# Designing a minibinder against an HTH marR-type domain-containing protein

The target is an HTH marR-type domain-containing protein.

Target sequence: MTDTSESDPQALERQLCFAVYAASRALTGLYRELLGELGLTYPQYLAMLVLWEHGDLTVTELGTRLRLDSGTLSPLLRRLEAGGLVRRSRTGGDERVVRVTLTGNGARLREQAAGIPASVLEAAGVSAAEAAELRRALERITDSATAATDDLRCRR

Starting binder sequence: SNYTRPEARQKVKEIFYELSLTDERAMAIKFLIKELPPGSEPAKILIEVRAQANERLDALYDEYNDVKRRYL

Folding the sequences together gives this model.
Amino acid sequence: MTDTSESDPQALERQLCFAVYAASRALTGLYRELLGELGLTYPQYLAMLVLWEHGDLTVTELGTRLRLDSGTLSPLLRRLEAGGLVRRSRTGGDERVVRVTLTGNGARLREQAAGIPASVLEAAGVSAAEAAELRRALERITDSATAATDDLRCRR
Amino acid sequence: SNYTRPEARQKVKEIFYELSLTDERAMAIKFLIKELPPGSEPAKILIEVRAQANERLDALYDEYNDVKRRYL
């Protein structure tokens, strides 16, 4: 049986969606190994990245950046707090508004994590320039596909 | 169980690996639920699976912290 997958537009190897899926799984696995040395899960790492950049935020603001609702974030933040990396508090006039701040340990972890993005790229054989180009392309695809999906649902 | 310190470090790594996979799955399940009609049978099943994942995470964190406290 002869299969010339490079010339077949329907071949699995030429499907953009499959390539993105496979890369996502592989990169997530790599992050998992590297982050395990820091005691962070990948979802926790994403939350820490936002907090390291912005200092403190409400749970709602953090959820907006992560595209997660508060019900999904609450257990994740509780575990980060139990691990001593963040602190949740009710400051301001509304007791339902919860703010999240870094502890000293959480802030110091940033330095230990600083090399992870570069280590991931090195292990994946991807230069910083290639990574930047890929990131921008994937962001455009995400935005366009999301908009196209919304448009299609609105036509119904 | 009684661990030497190297055994405890290995056990902690093993527990944390499962923690990481479970946490990633719980997050992914949330996105899958959003793609389904609210109240549909598949959505209800996934909501329960996510709840079970969070219960498992709590149990894994209890074990993780217990080993660290007692041996490390």

Every structure and effect described here is computed rather than measured, resting on a prediction model's assessment of the interface.

## 1. Asp58Leu

Asp58Leu, in the binder's second helix, is predicted to impair binding. Asp58 forms salt bridges with target Arg78 and Arg79, and with leucine there the model cannot place the binder reliably. The likely cause is the loss of a negative charge facing these arginines. The starting design remains the running best.

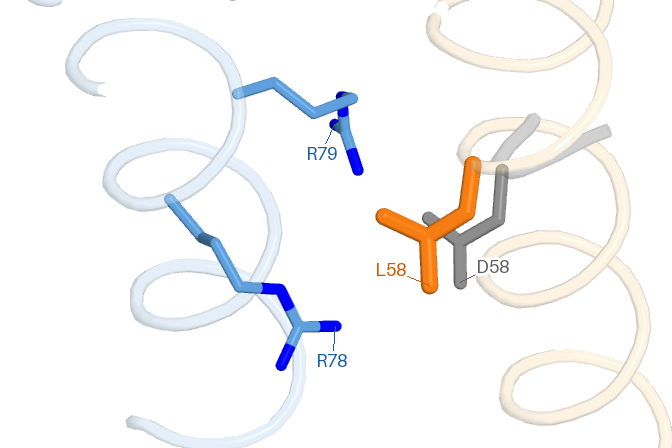
Asp58Leu is shown with the old side chain in gray, the new one in orange, and target Arg78 and Arg79 in blue. Here and below, any dashes link polar atoms that lie close in one sampled model; the text counts only contacts that most of the models share.

## 2. Glu35Ala

Glu35Ala, in the first helix, leaves predicted binding about the same. Neither glutamate nor alanine keeps a steady contact with the target, which fits the lack of effect. The change is not kept.

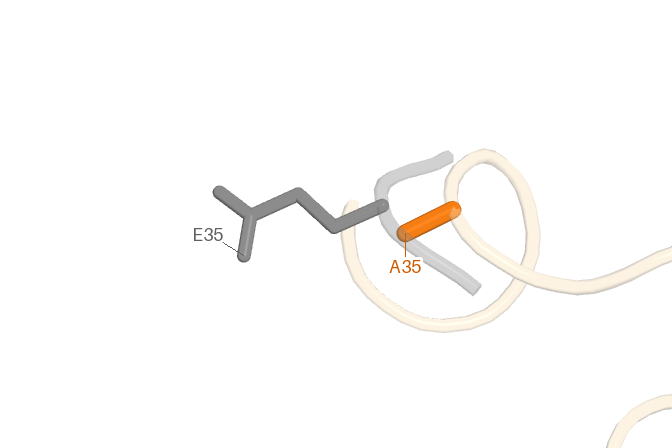
Glu35Ala is shown with no target residue near enough to draw.

## 3. Asp23Tyr

Asp23Tyr is predicted to impair binding severely. From the first helix, Asp23 hydrogen-bonds to target Thr41 and rests against both Thr41 and Pro43, whereas the mutant has no dependable docked arrangement. A bulky ring probably suits this spot poorly compared with a short carboxylate, and aspartate stays.

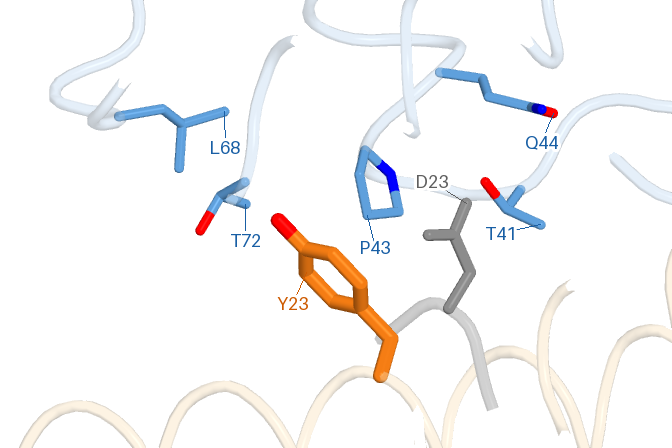
Asp23Tyr is shown with target Thr41, Pro43, Gln44, Leu68 and Thr72.

## 4. Leu19Ile

Leu19Ile, in the first helix, is predicted to improve binding and becomes the running best. Either side chain only grazes target Thr41. Elsewhere, binder Lys30 gains a hydrogen bond to target Thr72, binder Asp23 loses its hydrogen bond to Thr41 and its contact with target Pro43, and binder Phe31 leaves target Leu68. Isoleucine branches closer to the backbone and may shift how the helix sits, but these contacts do not clearly explain the gain.

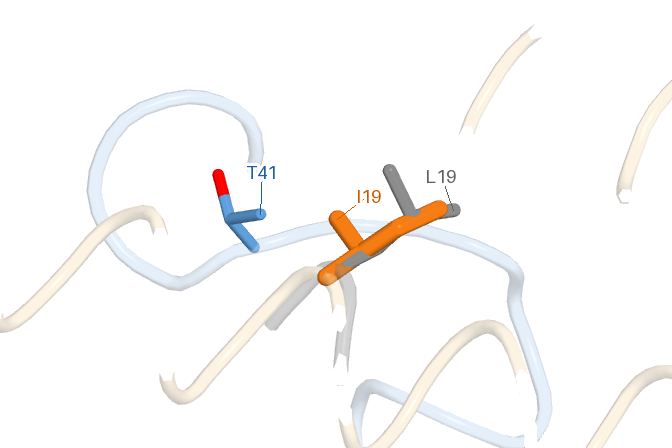
Leu19Ile is shown beside target Thr41.

## 5. Glu35Ala

Made on the design carrying Ile19, Glu35Ala is predicted to impair binding and is dropped. Again neither residue has a lasting target contact, so the contacts offer no explanation. A change that is neutral in one sequence can carry a cost in a close relative.

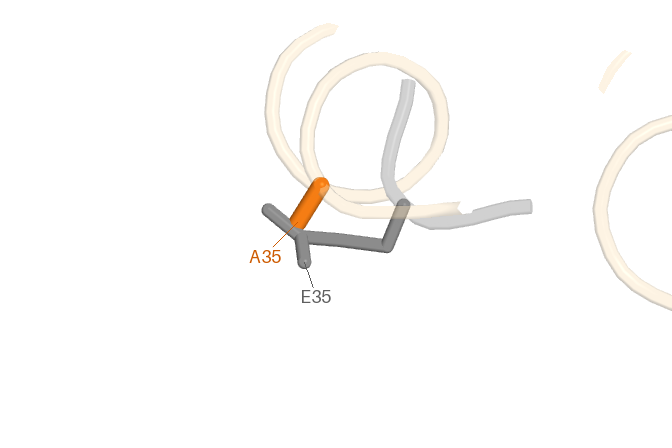
Glu35Ala appears without target residues, as none lies close enough.

## 6. Glu18Lys

Predicted binding is essentially unchanged by Glu18Lys. This first-helix position makes no consistent contact with the target with either charge, which may be why the reversal is tolerated. The running best keeps Glu18.

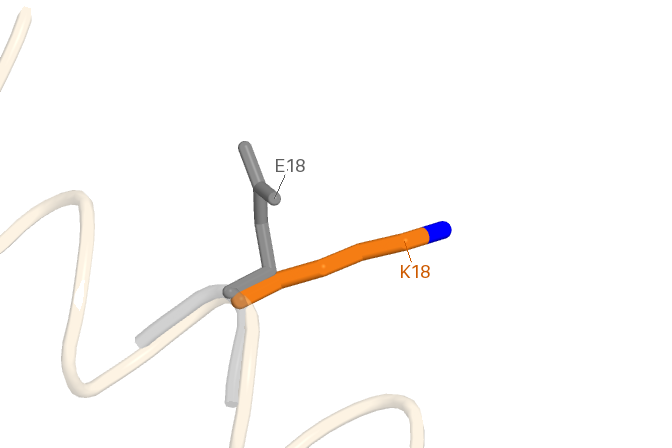
Glu18Lys is shown with no target residue within drawing distance.

## 7. Phe16Val

Phe16Val is predicted to impair binding greatly. The first-helix phenylalanine lies across target Gly36, Gly39, Leu40 and Thr41, and with valine the model finds no convincing placement for the binder. Glycines leave backbone exposed for a flat ring to cover, and valine is probably too short to span that surface. Phe16 is retained.

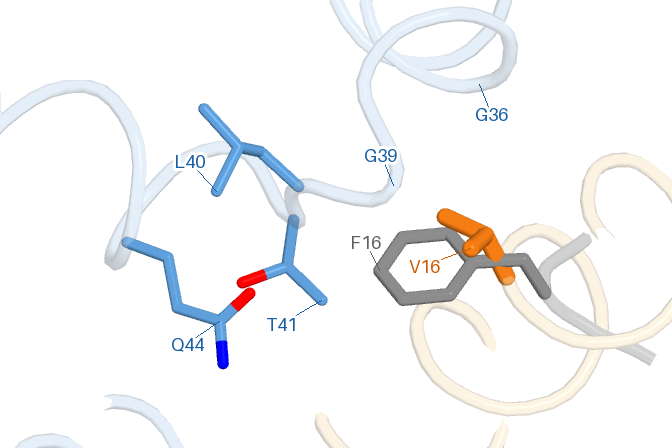
Phe16Val is shown with target Gly36, Gly39, Leu40, Thr41 and Gln44.

## 8. Tyr64Phe

In the second helix, Tyr64Phe is predicted to impair binding and is set aside. Both rings only brush target Gly39. The hydroxyl is the sole chemical difference, so it appears to matter, although the contacts do not show how.

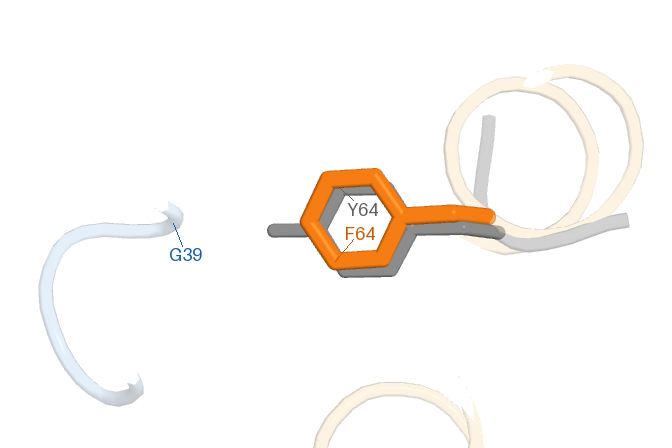
Tyr64Phe is shown near target Gly39.

## 9. Leu21Glu

The model predicts that Leu21Glu impairs binding. Leu21, in the first helix, lies against target Arg32, while glutamate hardly reaches it and forms no salt bridge. Arginine has a hydrocarbon stem as well as a charged tip, and nonpolar packing seems more useful here than an opposite charge. Leucine stays.

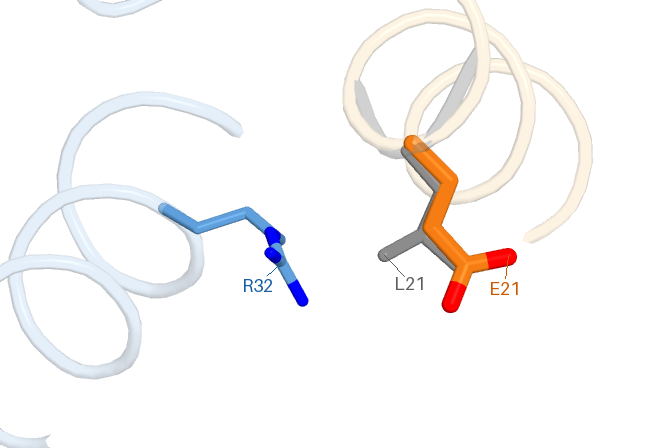
Leu21Glu is shown beside target Arg32.

## 10. Leu32Glu

Leu32Glu is predicted to improve binding, and it joins Ile19 in the running best. Neither residue at this first-helix position steadily touches the target. However, binder Asp23 recovers its hydrogen bond to target Thr41, and binder Asp23 and Glu24 settle against target Pro43, while binder Lys30 loses its hydrogen bond to target Thr72. The benefit is presumably indirect, perhaps through a small adjustment of the helix.

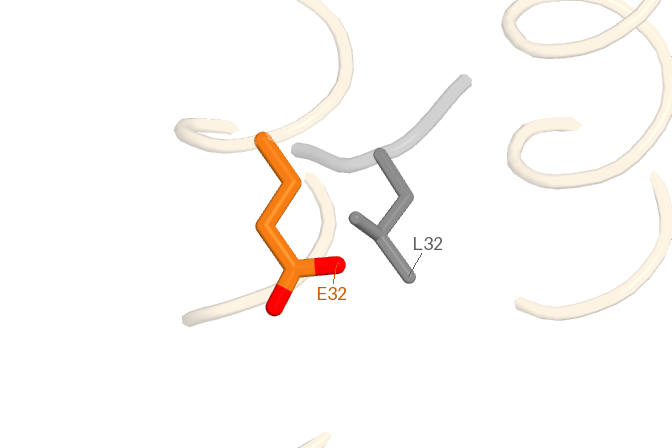
Leu32Glu is shown with no target residue close enough to include.

## 11. Asp58Val

Asp58Val is predicted to impair binding and is not carried forward. The salt bridges to target Arg78 and Arg79 give way to a glancing contact with Arg79. Leucine and valine both do worse than aspartate here, which points to the missing charge as the shared problem.

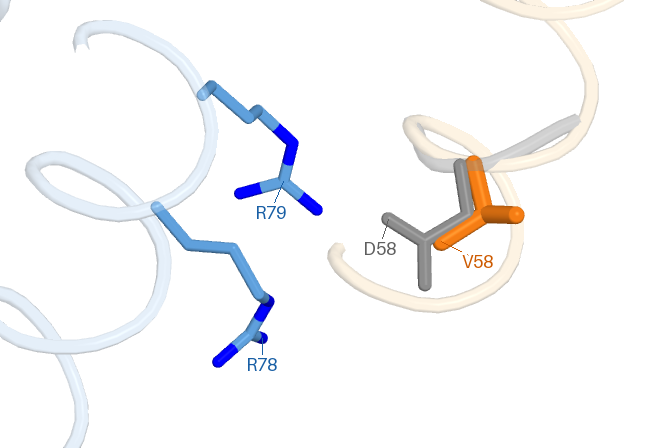
Asp58Val is shown with target Arg78 and Arg79.

## 12. Leu57Phe

Leu57Phe, in the second helix, sharply impairs predicted binding. Phenylalanine still leans on target Arg79 as leucine does, but hydrogen bonds disappear between binder Asn54 and Arg79 and between binder Tyr61 and target Gln44. The larger, rigid ring may push these neighbors away from their partners. The running best keeps Leu57.

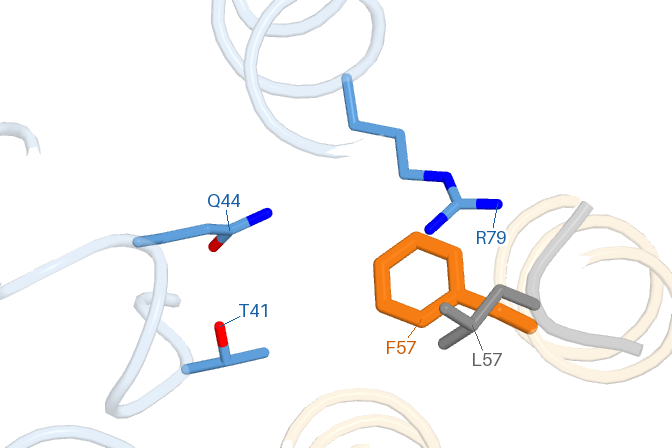
Leu57Phe is shown with target Thr41, Gln44 and Arg79.

## 13. Lys30Gly

Lys30Gly is predicted to improve binding greatly and is added to the running best. The first-helix lysine sits against target Leu68 and Thr72, which glycine scarcely touches. In exchange, binder Arg50 gains a salt bridge with target Asp69 and a contact with target Gly71, and binder Met27 reaches target Tyr42. A salt bridge that the preceding design makes between binder Glu35 and target Arg153 is lost.

Glycine usually destabilizes a helix, but removing a long, positive side chain plausibly makes room for Arg50 to engage this part of the target.

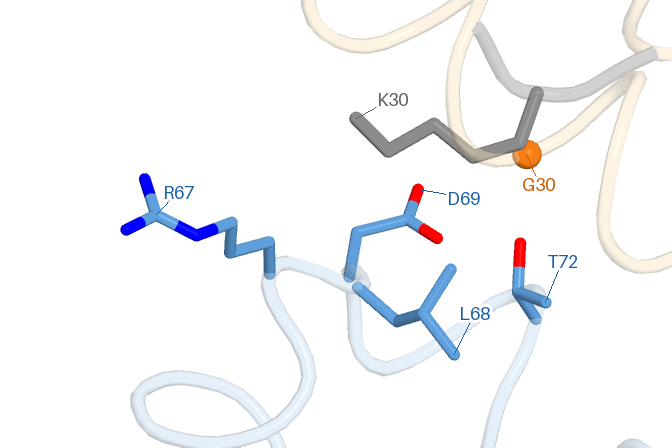
Lys30Gly is shown with target Arg67, Leu68, Asp69 and Thr72.

## 14. Met27Leu

Met27Leu makes little difference to predicted binding and is not adopted. From the first helix, methionine contacts target Tyr42, Pro43, Leu46 and Leu68. Leucine keeps only Pro43 and Leu68, while binder Glu35 gains a backbone hydrogen bond to target Arg153. The retained hydrophobic contacts may be sufficient, or the new bond may offset the losses.

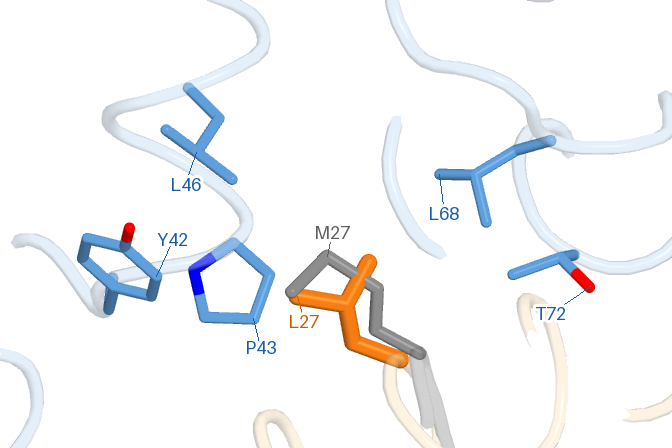
Met27Leu is shown with target Tyr42, Pro43, Leu46, Leu68 and Thr72.

## 15. Leu57Glu

With Leu57Glu, predicted binding holds roughly level. Glutamate preserves the packing against target Arg79 and adds a salt bridge to it, whose benefit may be canceled by the cost of stripping water from the charges. Taken with the phenylalanine mutant, this suggests that size and shape matter more here than polarity. Leucine is kept.

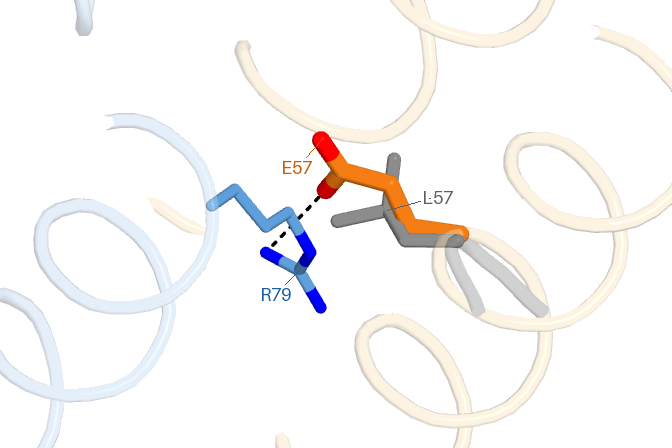
Leu57Glu is shown beside target Arg79.

## 16. Asn54Gln

Asn54Gln, in the second helix, is predicted neither to improve nor to impair binding appreciably. Both residues touch target Pro75 and hydrogen-bond to target Arg79, including through the backbone. The longer amide apparently does the same job, and the running best is unchanged.

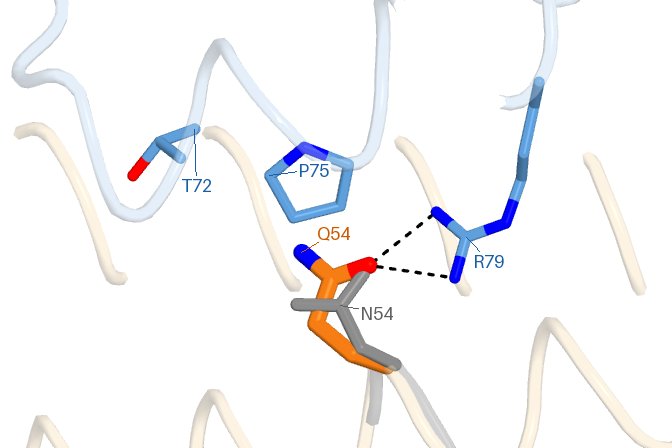
Asn54Gln is shown with target Thr72, Pro75 and Arg79.

## 17. Gly30Ser

Gly30Ser has no clear effect on predicted binding, so glycine stays. Where glycine only skims target Leu68 and Thr72, serine rests against Thr72 and hydrogen-bonds to it. Their similar performance suggests that the advantage over lysine comes from small size or the absence of positive charge, and is not unique to glycine.

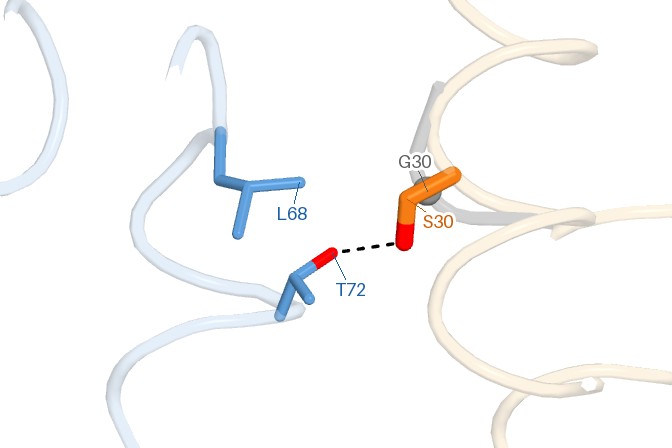
Gly30Ser is shown with target Leu68 and Thr72.

## 18. Asp23Tyr

On the running best, Asp23Tyr is again predicted to impair binding severely and is discarded. This time tyrosine is placed against target Thr41, Pro43, Gln44, Leu76 and Arg79, with a hydrogen bond to Arg79. The aspartate's hydrogen bond to Thr41 is gone, and binder Glu24 loses contact with Pro43. Despite its wider reach, the ring probably crowds the site, and it removes a negative charge near an arginine-rich surface.

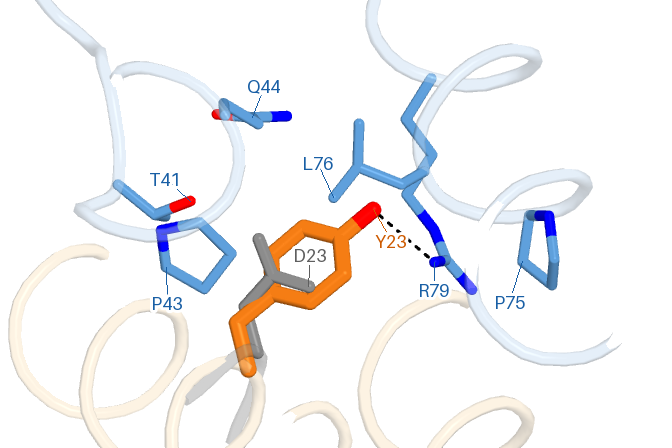
Asp23Tyr is shown with target Thr41, Pro43, Gln44, Pro75, Leu76 and Arg79.

## The best design and what the target favors

The best design overall is Leu19Ile/Lys30Gly/Leu32Glu. It is predicted to bind far better than the start, and its interface is modelled with confidence.

Final binder sequence: SNYTRPEARQKVKEIFYEISLTDERAMAIGFEIKELPPGSEPAKILIEVRAQANERLDALYDEYNDVKRRYL

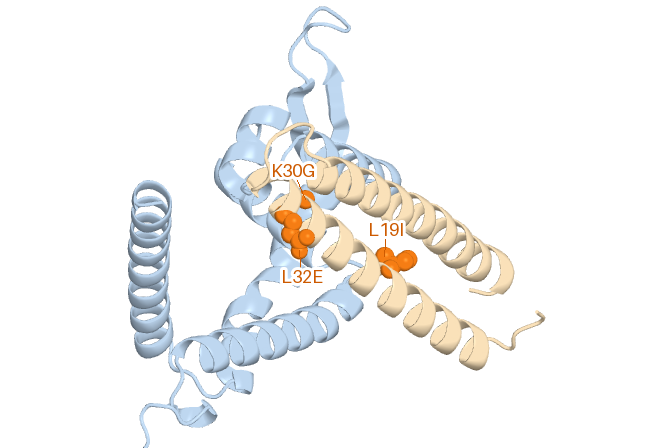
The whole final complex is shown with the target in pale blue, the binder in pale orange, and the side chains that differ from the start as orange spheres.

Along the binder's first helix, the predictions favor a broad ring at position 16 over target Gly36 and Gly39, and a compact aspartate at 23 beside target Thr41. Binder Tyr17, Ser20, Leu21 and Glu24 gather around target Arg32, with Glu24 supplying the salt bridge and Leu21 nonpolar packing. Methionine or leucine at 27 covers target Pro43 and Leu68, and binder Phe31 and Lys34 meet target Arg67 and Leu68. Glycine or serine suits position 30, probably by leaving binder Arg50 room to reach target Asp69.

Along the second helix, the predictions favor surrounding target Arg79 with an amide at 54, leucine or glutamate at 57, a negative charge at 58, and Tyr61, which also hydrogen-bonds to target Gln44. They also favor binder Ile19, Glu32, Glu35 and Tyr64, for reasons that direct contacts do not settle.

The predictions argue against bulky rings at binder positions 23 and 57, a short valine at 16, glutamate at 21, a long lysine at 30, and nonpolar replacements for Asp58.